A nanobody against a DUF6922 domain-containing protein

The target was a DUF6922 domain-containing protein from Chloroflexota, possibly a single domain of it. Its site was a mostly helical patch of aromatic and aliphatic side chains, accompanied by several charged ones. All structures and binding changes described here were computed, and none was measured.

Target sequence: MDTHLPESAYKYFWDINPAELDVAAHPRYVIERLLEYGDFPELRWLFARFSREEIVGALKRSRTLTLRSANFWSQIFDVSHRQVKCLSKRFQQTQNRIWQR

Starting nanobody: EVQLVESGGGLVQPGGSLRLSCAASGRTDRLYTMAWFRQAPGQEREFVAGIFVLADSLLYADSVRGRFTNSRDNSKNTLYLQMNSLRAEDTAVYYCAAVVRDLHFDPTSASEVDYWGQGTLVTVSS

Residues are numbered sequentially along each chain, not by an antibody scheme. In the starting binder's CDR1, the D29 backbone hydrogen-bonded to target R44, while R30 and Y32 engaged target D39 and F40. From CDR2, F52 and L54 together covered target F40, L43, R44, F47, F72, W73 and I76. CDR3 placed L103 against target L43, F72 and W73, H104 against target R68 and S69, and P107 against target Q75. Each mutant was made from the best design so far and compared with it.

The first mutant combined L31G, L103T and P107F, and the takeaway was that predicted binding deteriorated sharply. No reliable binding pose emerged. L31 had only grazed target F40, but L103 had occupied a hydrophobic patch that a small, polar threonine might suit poorly. Losing the proline could also have loosened CDR3.

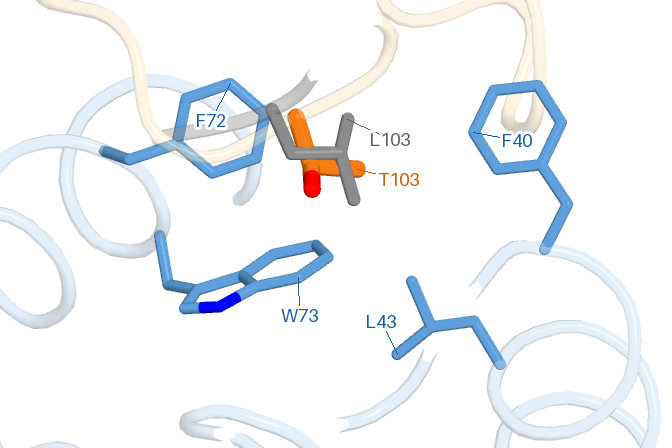
L103T is shown by target F40, L43, F72 and W73, with the old side chain gray, the new one orange and target residues blue. Throughout, dashed lines are the polar contacts of just the one model drawn; some don't hold up in repeat predictions, and the text doesn't count them.

For binding to the target, H104G with D106N was predicted to be highly detrimental, and the complex could not be modelled with confidence. Glycine removed the ring that had rested on target R68 and S69 and probably made the loop more flexible. D106 had only brushed target Q75.

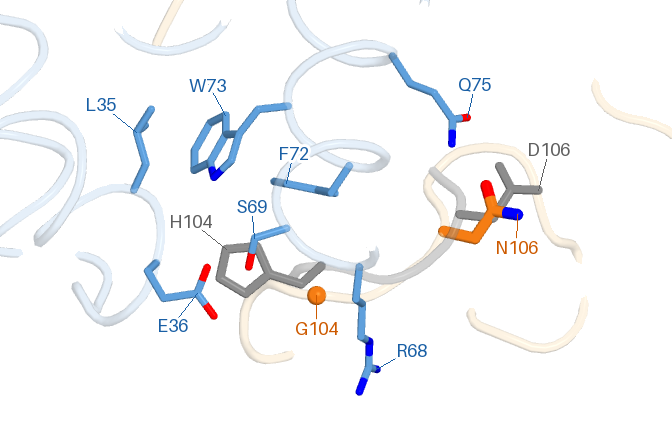
H104G and D106N are shown by target R68, S69, F72, W73 and Q75.

With Y32L and L54F, affinity was expected to decrease greatly, and the pose became uncertain. Leucine lacked the ring and hydroxyl of Y32, which had lain against target F40 and hydrogen-bonded to its backbone and to target D39. Phenylalanine may have fitted poorly where L54 had met target F40, L43, R44 and F47.

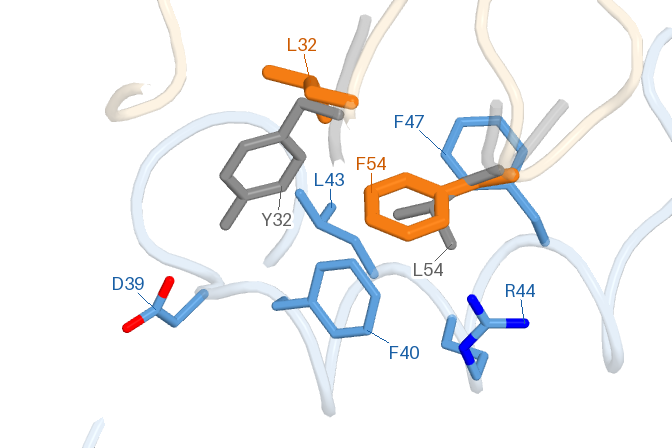
L54F and Y32L are shown by target D39, F40, L43, R44 and F47.

For D29W, L54R and L59I, the result was a steep deterioration in predicted binding, with no dependable pose. Arginine plausibly brought an unwelcome charge to a largely hydrophobic surface that already held target R44. D29 had bonded through its backbone, and L59 had only skimmed target Q75 and I76.

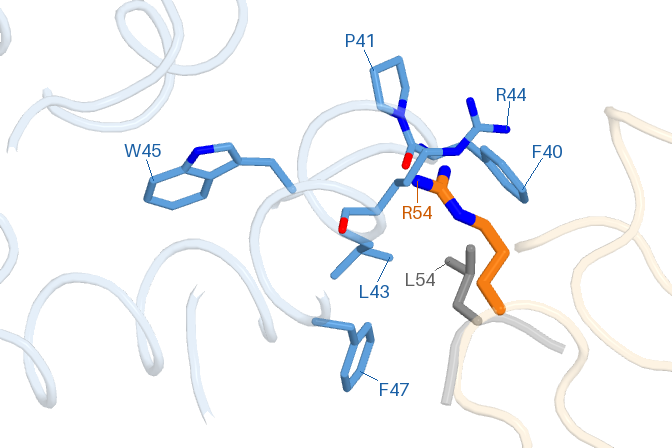
L54R, laid onto the earlier design's pose, is shown by target F40, L43, R44 and F47.

The single replacement F105Y was computed to be about neutral for binding. In CDR3, phenylalanine had lightly touched target R68 and F72, and tyrosine settled more fully against F72. The added hydroxyl seemed tolerated, but the mutant was not carried forward.

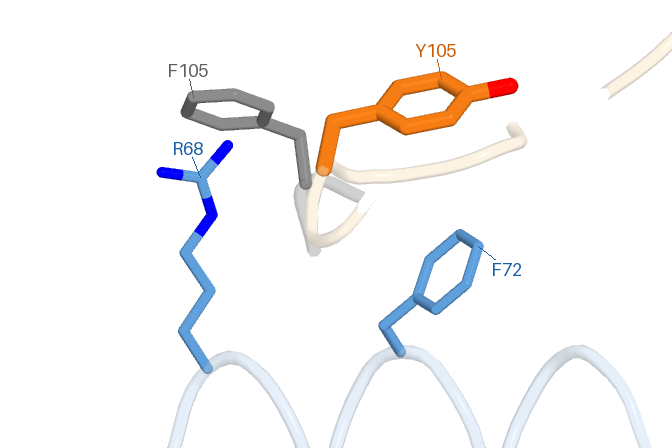
F105Y is shown by target R68 and F72.

With Y32F, L103G and H104G, expected affinity fell a long way, and the nanobody could not be placed reliably. Position 32 lost its hydrogen-bonding hydroxyl, while CDR3 lost adjacent side chains that had covered target L43, R68, S69, F72 and W73. Either loss could have mattered.

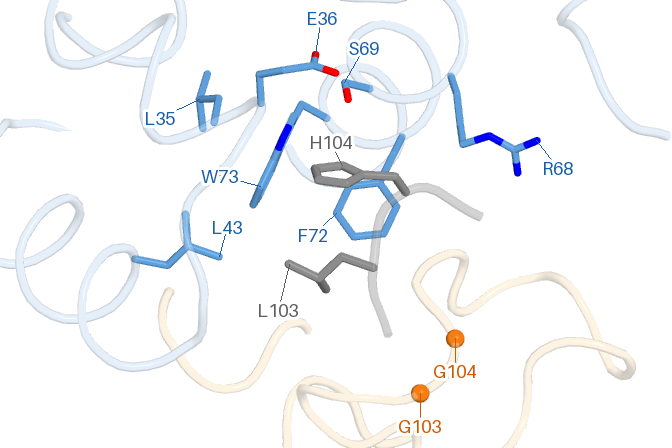
H104G and L103G, laid onto the earlier design's pose, are shown by target L43, R68, S69, F72 and W73.

The takeaway for Y32A with F52L was much weaker predicted binding, without a trustworthy pose. Y32 had covered target F40, and F52 had sat among target F47, F72, W73 and I76. Smaller aliphatic groups presumably could not stand in for both rings on so aromatic a surface.

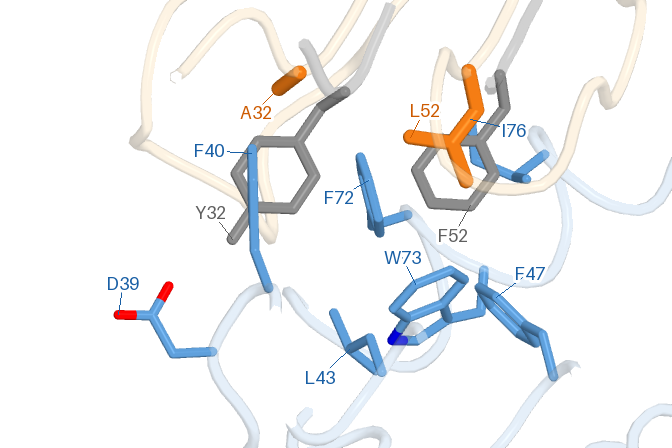
F52L and Y32A are shown by target D39, F40, F47, F72, W73 and I76.

The combination of L103V, F105Y and D106T was detrimental to modelled binding. Valine kept the leucine's partners and added target F40, while Y105 and T106 made only glancing contact. The binder's A55 backbone gained a hydrogen bond to target R52, but P107 came away from target Q75. These mixed changes did not clearly explain the decline.

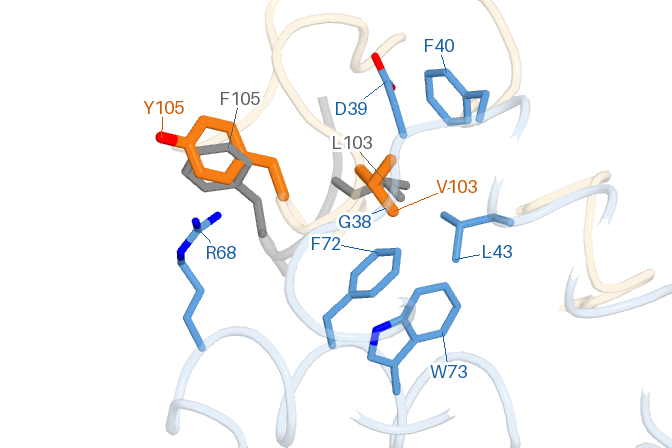
L103V and F105Y are shown by target F40, L43, R68, F72 and W73.

In the mutant carrying L31I, L54F and S57T, affinity was predicted to drop steeply. I31 still grazed target F40, F54 kept the leucine's neighbours, and T57 stayed on target I76 while adding a hydrogen bond to target R52. However, Y32 lost its bond to the target F40 backbone, perhaps because added bulk in CDR2 shifted CDR1.

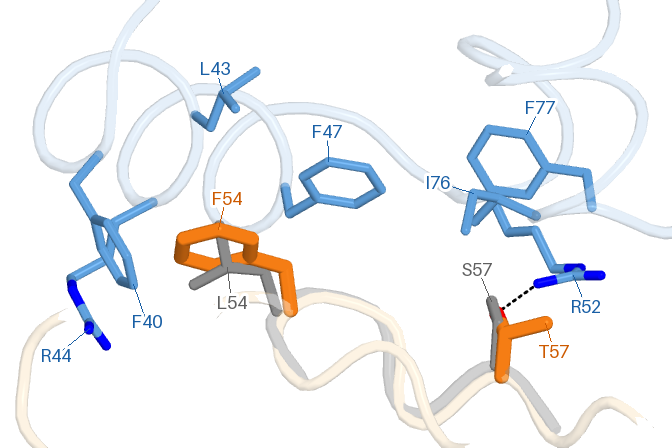
L54F and S57T are shown by target F40, L43, R44, F47, R52 and I76.

For R30M with L54V, computed binding deteriorated severely, and no convincing complex was found. Methionine could not reproduce the salt bridge from R30 to target D39, and valine may have been too short to span the surface from target F40 to F47. The starting nanobody remained the best design so far.

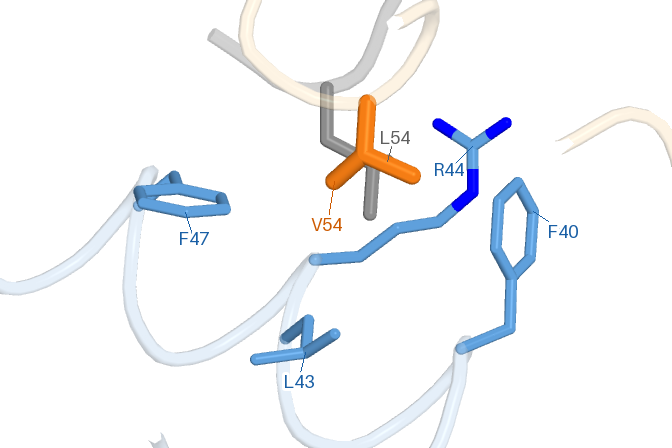
L54V is shown by target F40, L43, R44 and F47.

For binding to the target, L103I with S111D was predicted to be beneficial, and both CDR3 replacements were carried forward. Isoleucine met target L43, F72 and W73 as leucine had, preserving hydrophobic volume with different branching. Position 111 had no lasting target contact before or after, and H104 left target S69, so the contacts did not account for the gain.

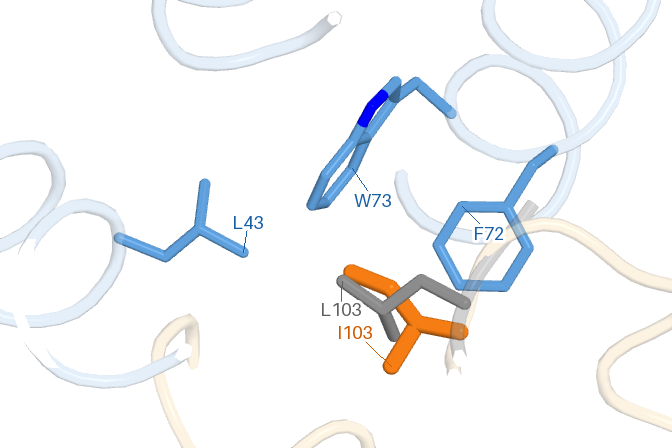
L103I is shown by target L43, F72 and W73.

With F52N and F105Y added to that design, expected affinity decreased greatly and the pose was unresolved. F52 had lain against target F47, W73 and I76, and F105 against target R68. Because F105Y alone had earlier been neutral, the likelier cause was a small polar amide facing that hydrophobic cluster.

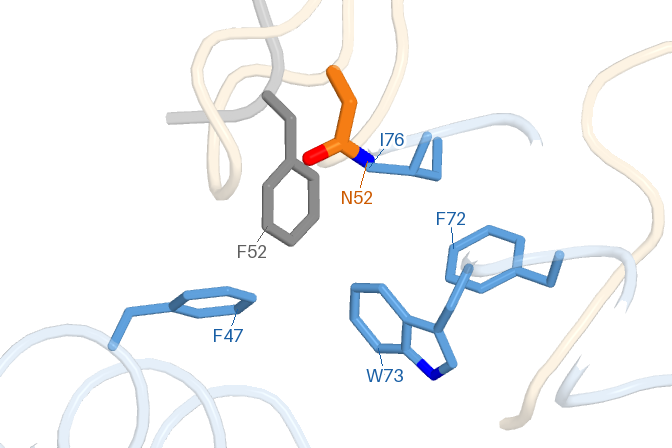
F52N is shown by target F47, F72, W73 and I76.

The upshot of R30K, S57T and F105I was far poorer predicted binding. Lysine gave up the arginine's hold on target F40 and P41, threonine lost the serine's hydrogen bond to the target I76 backbone, and I105 only brushed target R68 and F72. Y32 also lost its bond to the target F40 backbone, and P107 left target Q75 and I76. New packing by the binder's F52 and H104 apparently did not compensate.

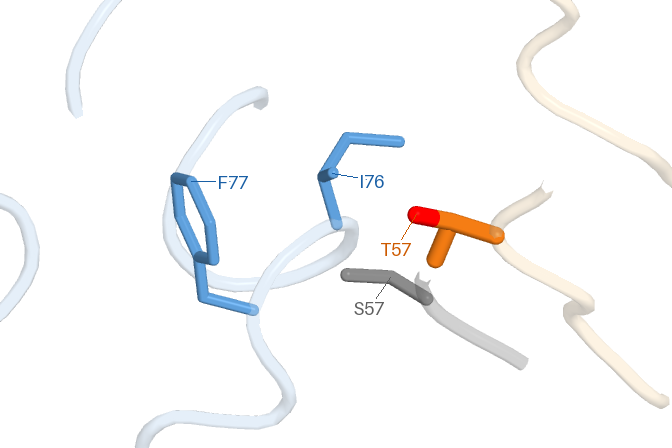
S57T is shown by target I76 and F77.

On its own, F52Y was computed to be detrimental to binding. Tyrosine kept target F47, W73 and I76 and added F72, and R30 regained its salt bridge to target D39 while leaving P41. Yet I103 lost target F72 and W73, even as H104 and F105 gained contact with target F72. Accommodating the hydroxyl may have disturbed the fit of CDR3.

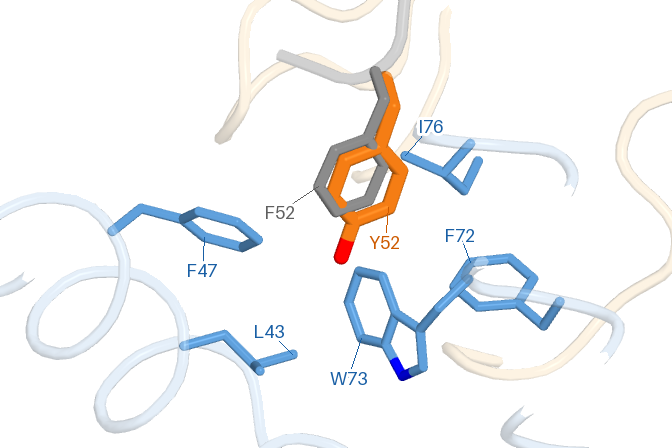
F52Y is shown by target L43, F47, F72, W73 and I76.

With T33I, affinity was expected to increase, and the mutant became the best design so far. This CDR1 threonine had made no consistent target contact, whereas isoleucine just reached target I76. So light a touch explained little, though exchanging a hydroxyl for hydrocarbon may have extended the binder's hydrophobic face.

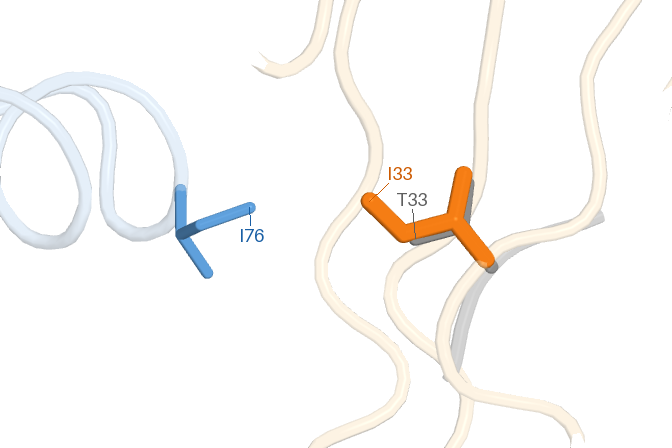
T33I is shown by target I76.

The takeaway for L31I, L59F and D102E was improved predicted binding, and all three were kept. In CDR2, L59 had rested on target I76, and the broader phenylalanine covered target Q75 too. I31 still only grazed target F40, and E102 found no steady partner. S57 gained a hydrogen bond to the target I76 backbone and contact with target F77, and framework R65 formed a salt bridge with target D78, although H104 lost a hydrogen bond to target S69. The location of the gains suggested a role for L59F, but it was not tested alone.

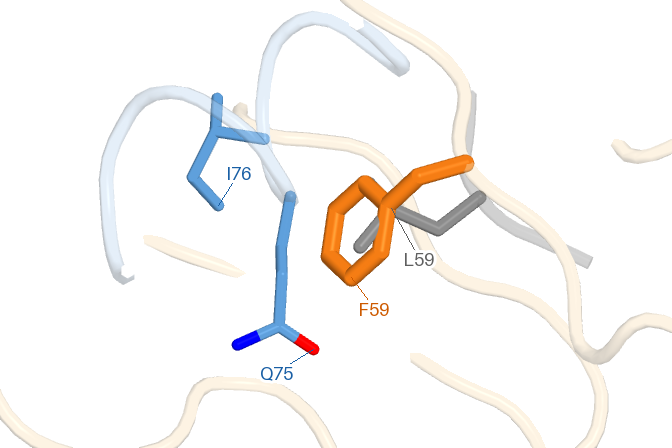
L59F is shown by target Q75 and I76.

For binding, F59S with I103N was predicted to be strongly detrimental, and neither was retained. Serine left target I76 and scarcely reached Q75, while asparagine lost the isoleucine's contacts with target F72 and W73. S57 lost its bond to the target I76 backbone, though E102 now met target D39. Small polar groups seemed poor substitutes for this pair of hydrophobic side chains.

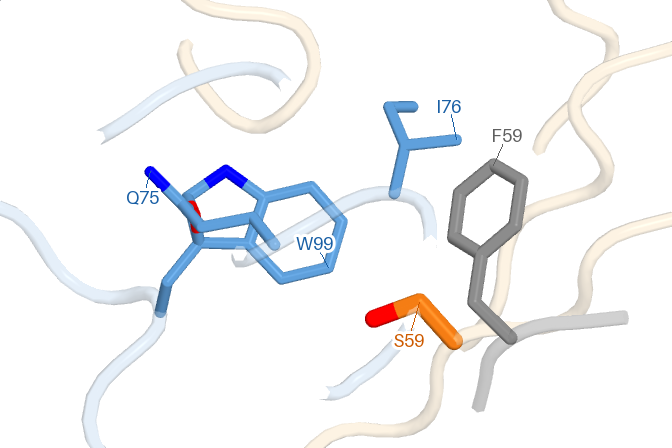
F59S is shown by target Q75, I76 and W99.

The best design overall carried L31I, T33I, L59F, D102E, L103I and S111D. It was predicted to bind far better than the starting nanobody, with a confidently modelled interface.

Final sequence: EVQLVESGGGLVQPGGSLRLSCAASGRTDRIYIMAWFRQAPGQEREFVAGIFVLADSLFYADSVRGRFTNSRDNSKNTLYLQMNSLRAEDTAVYYCAAVVREIHFDPTSADEVDYWGQGTLVTVSS

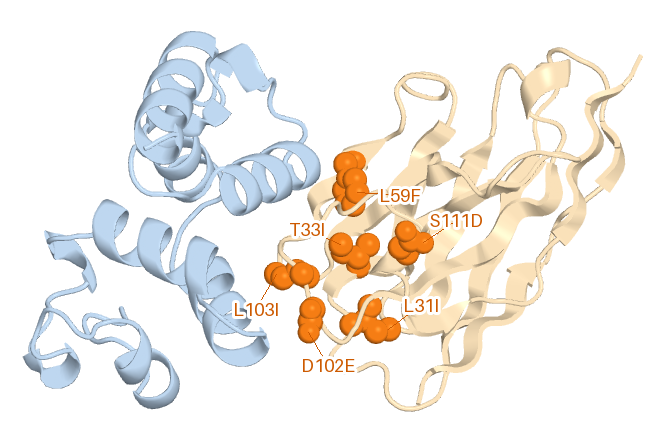
The final complex is shown with the target pale blue, the binder pale orange and the side chains that differ from the start as orange spheres.

The predictions favored a binder with a closely fitted hydrophobic centre: phenylalanine at 52 against target F47, W73 and I76, leucine at 54 against target F40, L43 and R44, and isoleucine at 103 against target F72 and W73. They also favored nonpolar cover around target I76, supplied by I33, F59 and P107. Around this centre, the preferred design kept R30 and Y32 on target F40, hydrogen bonds from the binder's Y32, S57, H104 and D29 backbone, and a salt bridge from R65 to target D78.

The clearest thing to avoid was altering binder position 52, where even an added hydroxyl weakened predicted binding. Smaller or polar residues at 103, glycine at 104, serine at 59, threonine at 57 and the replacements tried at 30, 32 and 54 also appeared only in poorer mutants, though always alongside other changes, so their individual costs remained uncertain.